Biochemist: The target is a Patulibacter protein containing a transcription elongation factor GreA/GreB C-terminal domain. Its sequence is: MPATPDANAIPDQLPVTQAELVALEEQLWRLRAGRTRIDPWAEAADPGPDPERLTINRRIMELEEALARAAVVRPGADGFAIAAIGTAVLVDDGRKQRRYRLALEPLPGQTGTVSATSPVGSALLGQAVGSTVRVALPDGRQRELRLVRIGDEG

The starting design is an 89-residue minibinder: LPPPRTYTAAEEEAAVRRFRTLLRMALPLYREPENYGPAEYRRNSEGFRAGVGRLEPRFRSPRLRRLAEEVIGGRADADRLAEILRELE

Here is the predicted structure of the unmutated complex.
């Protein structure tokens, strides 16, 4: 895994915590069994019958791809060695520190959670403490982030 | 079959409560779009607007309908969505 991947690239392997791997496997199992609603916007607007099959199939395919690429990371004596799906990271943007929780896909309404496919998430995923990444924001600005800490709530 | 055109005040009130829920769910998406992948942002933004679209026929008030139509049309940024939410509370 490269030490400083491209800000817009996601590694061939997807680092995940063991707890998150189990959660993703459980989610996949429930979707295949037809037991989980997957369109939270439709549910919030009008609770009722299960969502459209195409939405369910999209999520299943995304989980299958993620699980096929998953590389489990475990904490050492000093915490996690790299940022992974299921970790919380503290970053310094040159003005203040920000806390992000890395997820495969944030739930609607979550704050502070960053998608693995976002500019911020893709740049941080797989990085070690002390790494600096540069992120292209949607408005064309660049943001430089230094990874300060991995794996705790702060 | 066309949907019912007449809704009770209670049904309108329930739709307003759901509108507030959708607005609260959407605010992080619009405030920090950089936390989402582009395809993910489009899917969630479209889901949000479609959710409001499901509620809009239940609004008896012309004012509520105009607010919903503004959101459905994609004309509201994060600050405007927050303002709308405050007006509904």
């Amino acid at each position: 895994m490269p030490a400083t991947p491209d800000a817009n690239a996601i590694p061939d392997q997807l680092p995940v915590t063991q707890a998150e791997l189990v959660a993703l496997e459980e989610q996949l199992w429930r979707l295949r069994a037809g037991r989980t609603r997957i369109d939270p916007w439709a549910e919030a607007a009008d609770p009722g019958p299960d969502p459209e099959r195409l939405t369910i199939n999209r999520r299943i395919m995304e989980l299958e791809e993620a699980l096929a690429r998953a590389a489990v990371v475990r904490p050492g004596a000093d915490g996690f060695a790299i940022a992974a799906i299921g970790t919380a990271v503290l970053v310094d943007d040159g003005r203040k520190q920000r806390r992000y929780r890395l997820a495969l896909e944030p739930l609607p309404g979550q704050t502070g959670t960053v998608s693995a496919t976002s500019p911020v998430g893709s740049a941080l995923l797989g990085q070690a403490v002390g790494s600096t990444v540069r992120v292209a924001l949607p408005d064309g600005r660049q943001r430089e982030l230094r990874l300060v800490r991995i794996g705790d709530e702060g | 079959l066309p949907p019912p055109r007449t809704y009770t005040a209670a049904e309108e009130e329930a739709a307003v409560r759901r509108f507030r829920t959708l607005l609260r769910m959407a605010l992080p998406l619009y405030r920090e779009p950089e936390n989402y992948g582009p395809a993910e942002y489009r899917r969630n933004s479209e889901g949000f607007r479609a959710g409001v679209g499901r509620l809009e026929p239940r609004f008896r008030s012309p004012r509520l309908r105009r607010l919903a139509e503004e959101v459905i049309g994609g004309r509201a940024d994060a600050d405007r969505l927050a303002e709308i939410l405050r007006e509904l509370e």

What is the site like?

Structural biologist: It is largely loops, bordered by strands and short helical stretches, and mixes hydrophobic and charged residues. All structures and outcomes here are computed predictions about the interface, not measurements. Each round mutates the parent sequence, meaning the best binder so far.

Biochemist: Does M25->I with N44->E bring a gain in affinity?

Structural biologist: No, predicted affinity falls sharply. In the parent, M25 in helix 1 rests against target P40, W41, A44 and P108, while N44 in helix 2 hydrogen-bonds to target W41. The variant cannot be placed reliably, and neither mutation can be blamed alone.

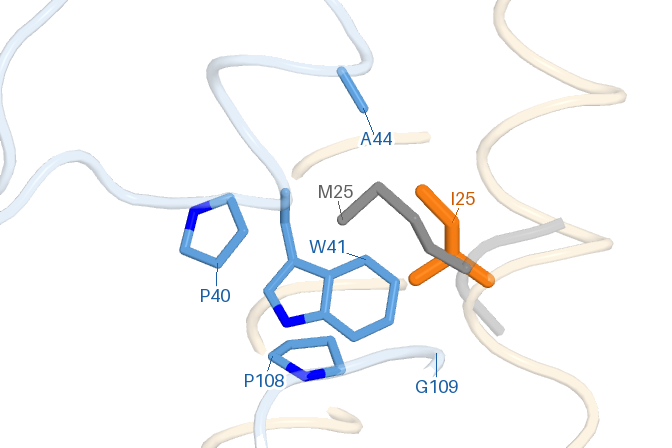
M25->I beside target P40, W41, A44 and P108, with the old side chain gray, the new one orange and target residues blue. Only one of the repeated predictions is pictured each time, with dashes for its possible hydrogen bonds; the text counts only contacts that most of the models share.

Biochemist: Tell me whether Y36->H with G47->K leaves binding better or worse.

Structural biologist: Neither; predicted binding is about equal, so the parent stays. Either ring at binder loop position 36 meets target P106. K47 in helix 2 reaches target D39 and W41, but repulsion from nearby target R58 may offset that.

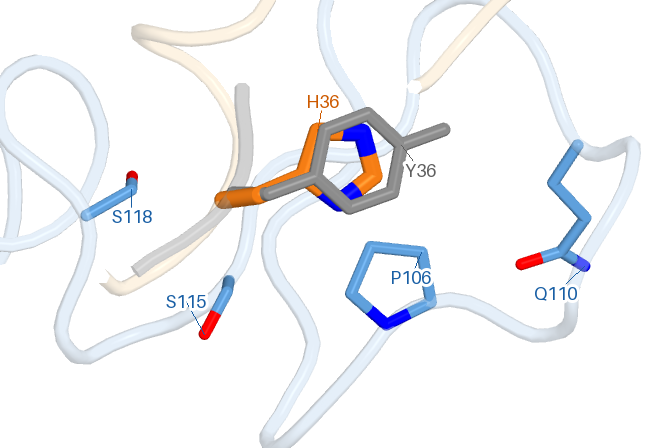
Y36->H with target P106, Q110, S115 and S118.

Biochemist: Is the R54->N variant better, worse or the same as the parent sequence?

Structural biologist: About the same in the prediction, and it is not kept. Shortening this helix 2 side chain loosens its contact with target A45, which suggests that contact matters little.

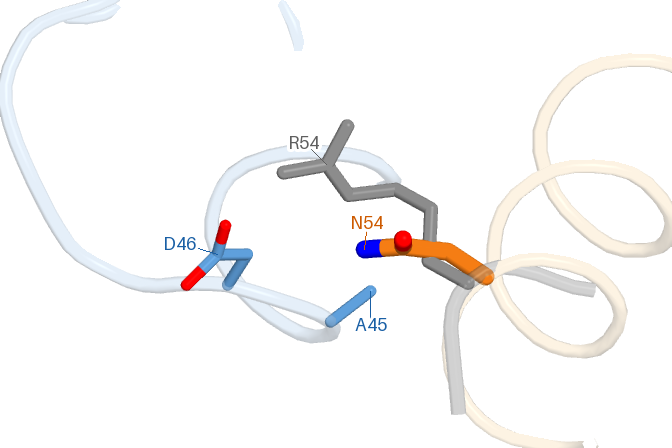
R54->N near target A45 and D46.

Biochemist: Is G47->F with R58->H harmful or helpful to the complex?

Structural biologist: Roughly neutral as modelled, so the parent stands. F47 lies against target D39 and W41, while binder position 58 in helix 2 loses its salt bridge to target D46. The effects may cancel, or both may be small.

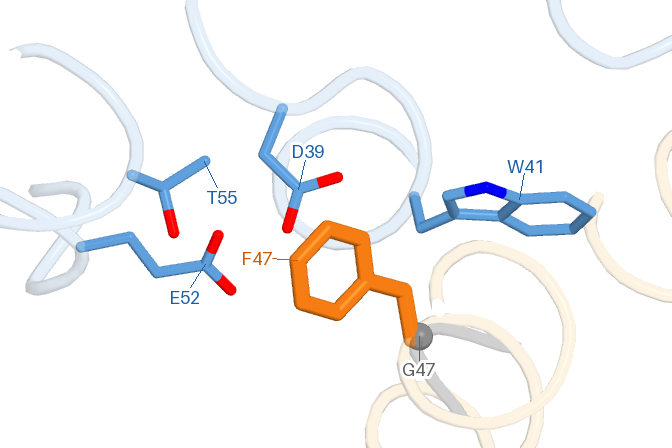
G47->F with target D39, W41, E52 and T55.

Biochemist: Is N35->L a gain-of-affinity mutation?

Structural biologist: Yes, predicted affinity improves, and L35 enters the parent sequence. This loop residue keeps its backbone hydrogen bond to target S115 and extends its packing from target V114 to Y100 and V120. Leucine probably suits that hydrophobic patch better than a polar amide does. Binder E32 also gains a salt bridge to target R98.

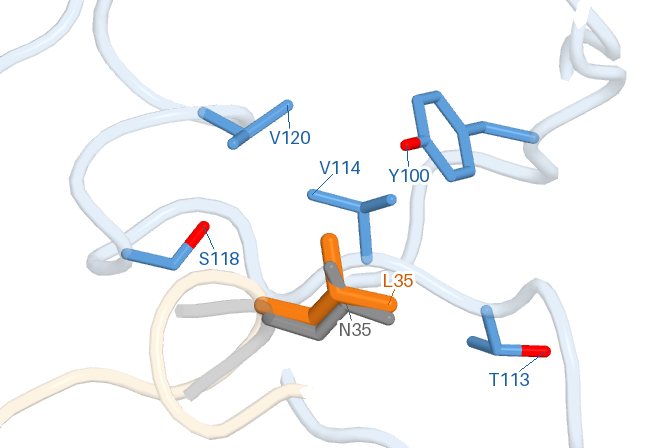
N35->L among target Y100, V114 and V120.

Biochemist: Does Y36->W with G47->R leave binding better or worse?

Structural biologist: Better, by prediction, and both carry forward. W36 still meets target P106, while R47 reaches target W41 and T55, where glycine offers almost nothing. Added packing may outweigh R47's closeness to the positive target R58 and the loss of binder R58's salt bridge, but the credit cannot be divided.

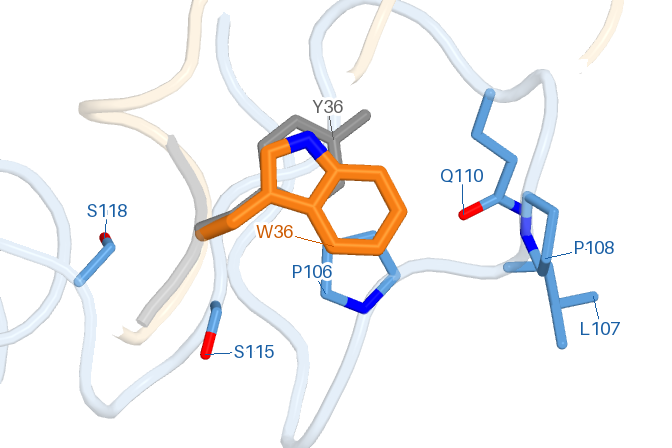
Y36->W beside target P106, L107 and P108.

Biochemist: How does L35->W with P38->A compare with the parent sequence?

Structural biologist: It is predicted to be far worse, with no dependable bound arrangement. Tryptophan may be too bulky for the patch around target V114, though replacing the proline in binder helix 2 could also be responsible.

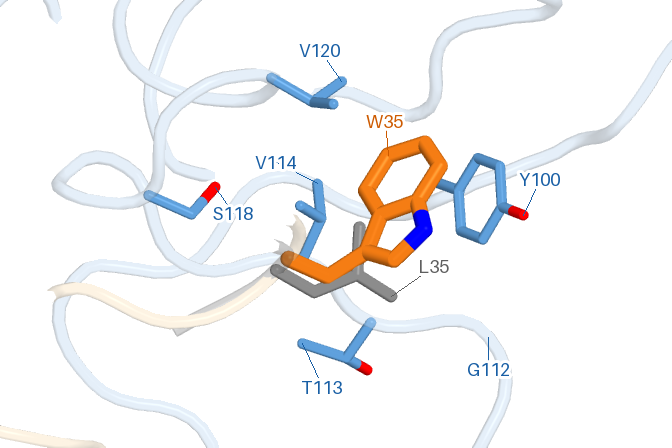
L35->W with target Y100, V114 and V120.

Biochemist: Is E40->Q with N44->H harmful or helpful?

Structural biologist: Helpful in the model, and both helix 2 mutations are kept. Q40 removes a negative charge beside target E105, retains a hydrogen bond to target S115 and trades one to target T117 for one to the target L104 backbone. H44 preserves the hydrogen bond to target W41, adds another to E105 and touches P108. Together they plausibly turn a repulsive spot into a complementary one.

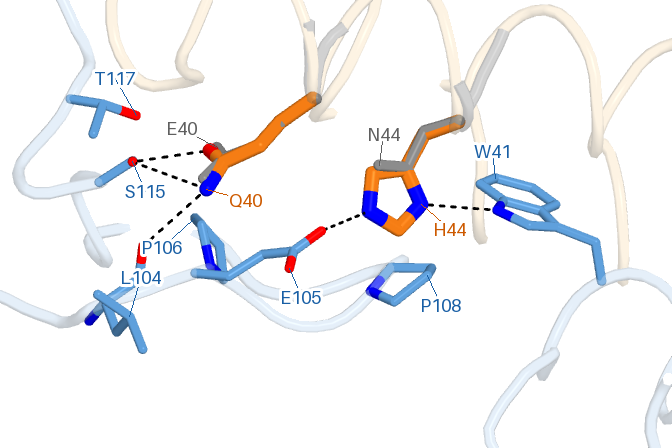
E40->Q and N44->H with target W41, L104, E105, P108 and S115.

Biochemist: Does M25->I with H44->Y raise affinity?

Structural biologist: No, it reduces predicted affinity. The shorter, branched I25 misses target P40 and A44, and Y44 loses the hydrogen bonds to target W41 and E105. Either loss could explain the drop.

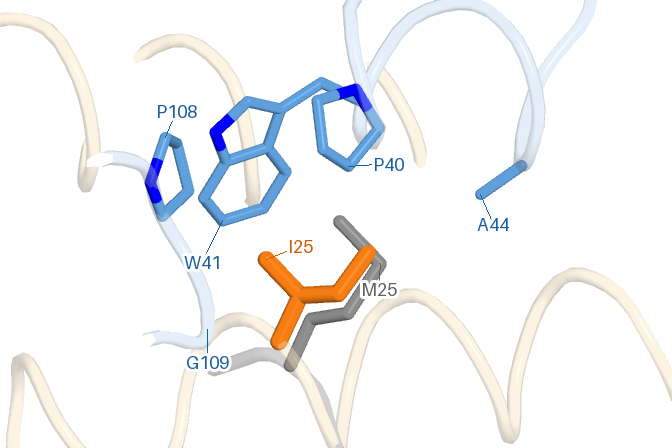
M25->I near target P40, W41, A44 and P108.

Biochemist: Tell me whether E32->Q with L35->S makes binding better or worse.

Structural biologist: Predicted binding is far worse. Neutral Q32 gives up the salt bridge to target R98, and small, polar S35 no longer reaches target Y100 or V120. Binder E34 also loses backbone hydrogen bonds to target S118 and V120, suggesting the whole loop sits less securely.

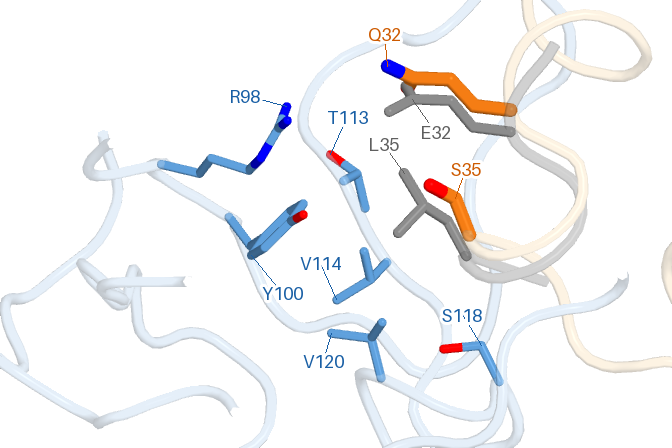
L35->S and E32->Q with target R98, Y100, V114 and V120.

Biochemist: Is the variant with L29->V and R43->K better, worse or the same?

Structural biologist: Far worse, as computed. R43 in helix 2 forms a salt bridge with target E105 and leans on target R58; lysine keeps the charge but neither interaction. Binder position 29 only grazes target W41 either way, yet its neighbor P28 loses contact with target Q110 and T111, so valine may contribute indirectly.

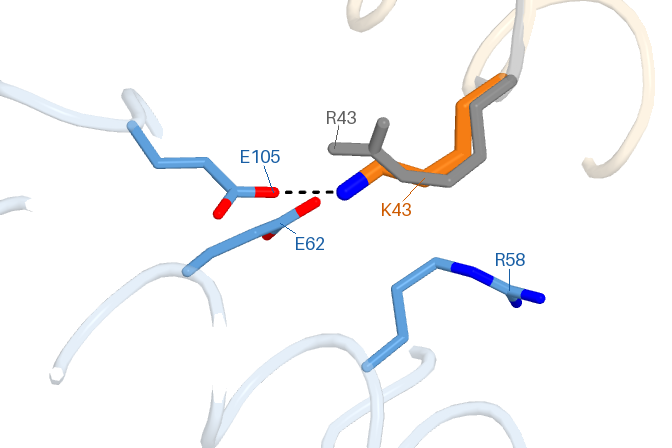
R43->K with target R58, E62 and E105.

Biochemist: Does R18->I with Q40->N harm or help the complex?

Structural biologist: The predicted harm is large. I18 in helix 1 keeps target A45 but loses P47. N40, a carbon shorter than glutamine, still bonds to target S115 but apparently cannot reach the L104 backbone.

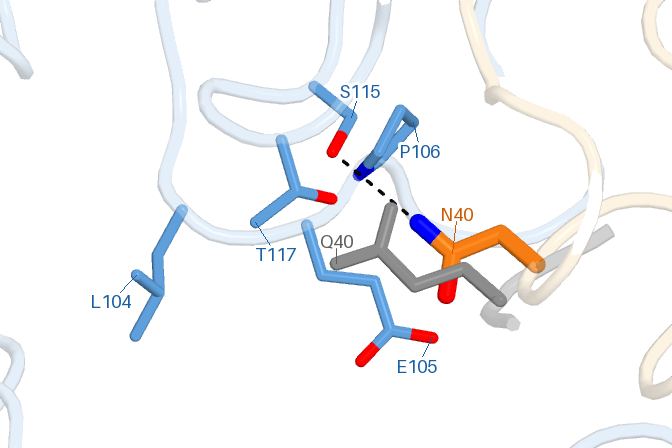
Q40->N beside target L104, E105 and S115.

Biochemist: Is there an affinity gain from R18->Y with P38->R?

Structural biologist: No, modelled affinity drops. Y18 leaves target A45 and P47, and R38 finds no lasting partner. Binder L22 and L55 also lose target A44 and A45, respectively, so that edge may loosen.

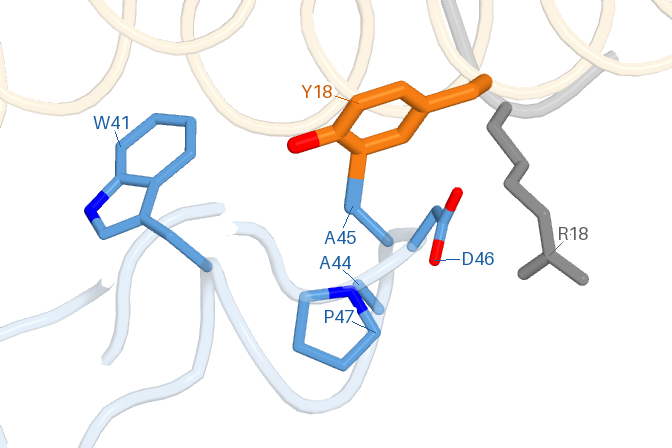
R18->Y with target W41, A45 and P47.

Biochemist: Does reverting with W36->Y and R47->G leave binding better or worse?

Structural biologist: Worse, in the prediction. Tyrosine still meets target P106, but glycine forfeits the salt bridge R47 now makes with target D39 and most contact with W41. That points toward binder position 47 without isolating it.

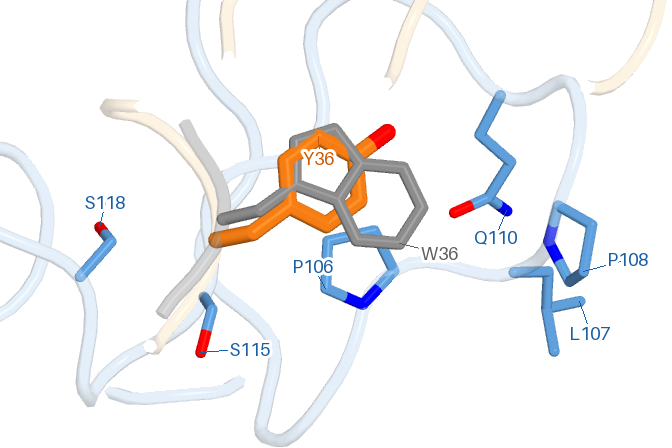
W36->Y beside target P106, L107 and P108.

Biochemist: Is F19->W with L29->M better, worse or the same as the parent sequence?

Structural biologist: Better, as computed, and both are adopted. Neither new helix 1 residue touches the target consistently, so their own contacts do not explain it. A subtle repositioning is possible: binder T21, W36 and R54 gain contact with target A44, L107 and P47, respectively, while binder L55 loses target A45.

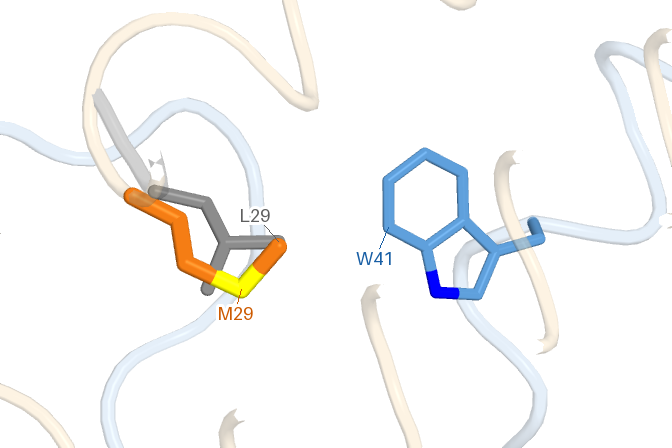
L29->M with target W41.

Biochemist: Is M25->A harmful or helpful?

Structural biologist: It is predicted to be harmful. Alanine keeps the backbone hydrogen bond to target G109 and still touches W41 and P108, but falls short of P40. Methionine's length probably helps fill this space.

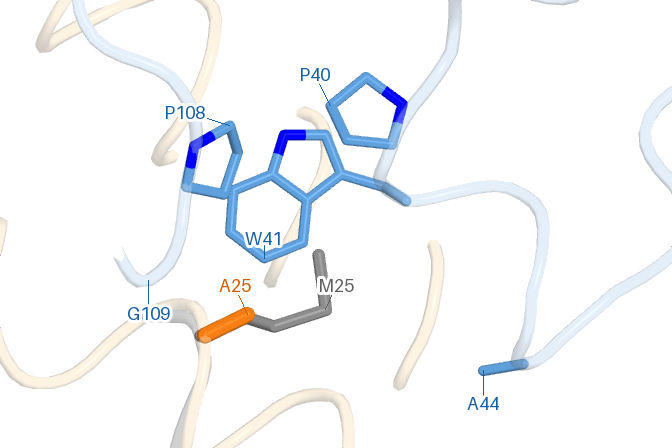
M25->A with target P40, W41, P108 and G109.

Biochemist: Is W36->P a gain-of-affinity mutation?

Structural biologist: No, expected affinity falls steeply. Tryptophan spreads across target P106, L107 and P108, whereas proline hardly reaches the target. Binder E34 also loses its backbone hydrogen bonds to target S118 and V120, perhaps because proline distorts the loop.

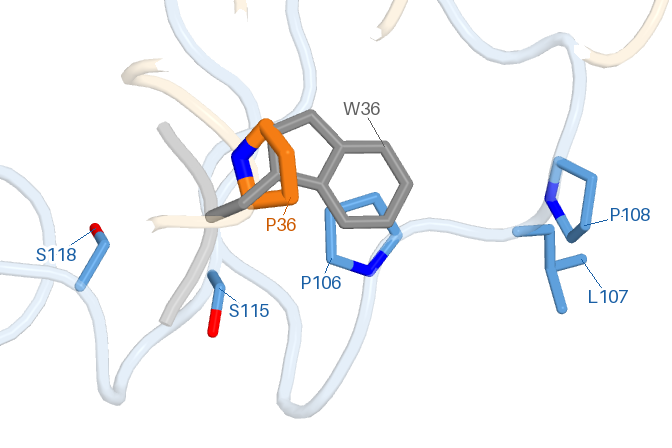
W36->P near target P106, L107, P108 and S118.

Biochemist: Which design is best overall?

Structural biologist: The one carrying F19->W, L29->M, N35->L, Y36->W, E40->Q, N44->H and G47->R, which is predicted to bind far better than the start: LPPPRTYTAAEEEAAVRRWRTLLRMALPMYREPELWGPAQYRRHSERFRAGVGRLEPRFRSPRLRRLAEEVIGGRADADRLAEILRELE

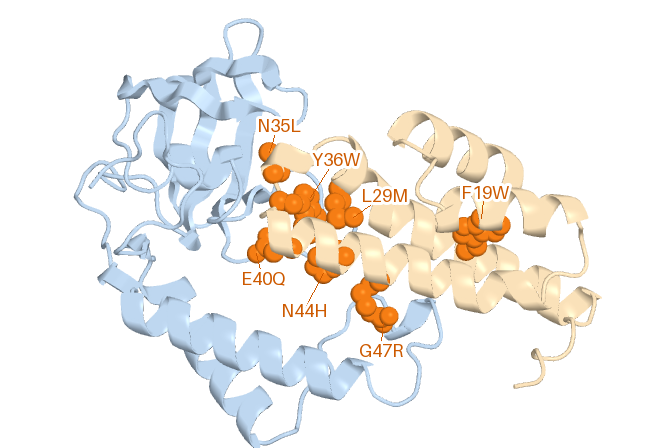
The final complex, with the target pale blue, the binder pale orange and side chains that differ from the start as orange spheres.

Biochemist: What does this target want from a binder?

Structural biologist: The predictions favor surrounding target W41 with the binder's hydrophobic L22, M25, A26 and F48, alongside a hydrogen-bonding histidine at 44 and an arginine at 47 that reaches target D39. In the binder loop, they favor leucine at 35 for target Y100, V114 and V120, a broad aromatic at 36 over target P106, and acidic residues at 32 and 34 facing target R98 and R143. Near target E105, they favor neutral glutamine at binder position 40 and arginine at 43. Binder W19 and M29 seem to help indirectly as a pair.

They disfavor alanine at binder position 25 and proline at 36. With less certainty, because these mutations come paired, they also argue against isoleucine at 25, serine or tryptophan at 35, asparagine at 40, lysine at 43, glutamate or tyrosine at 44, and replacing R18.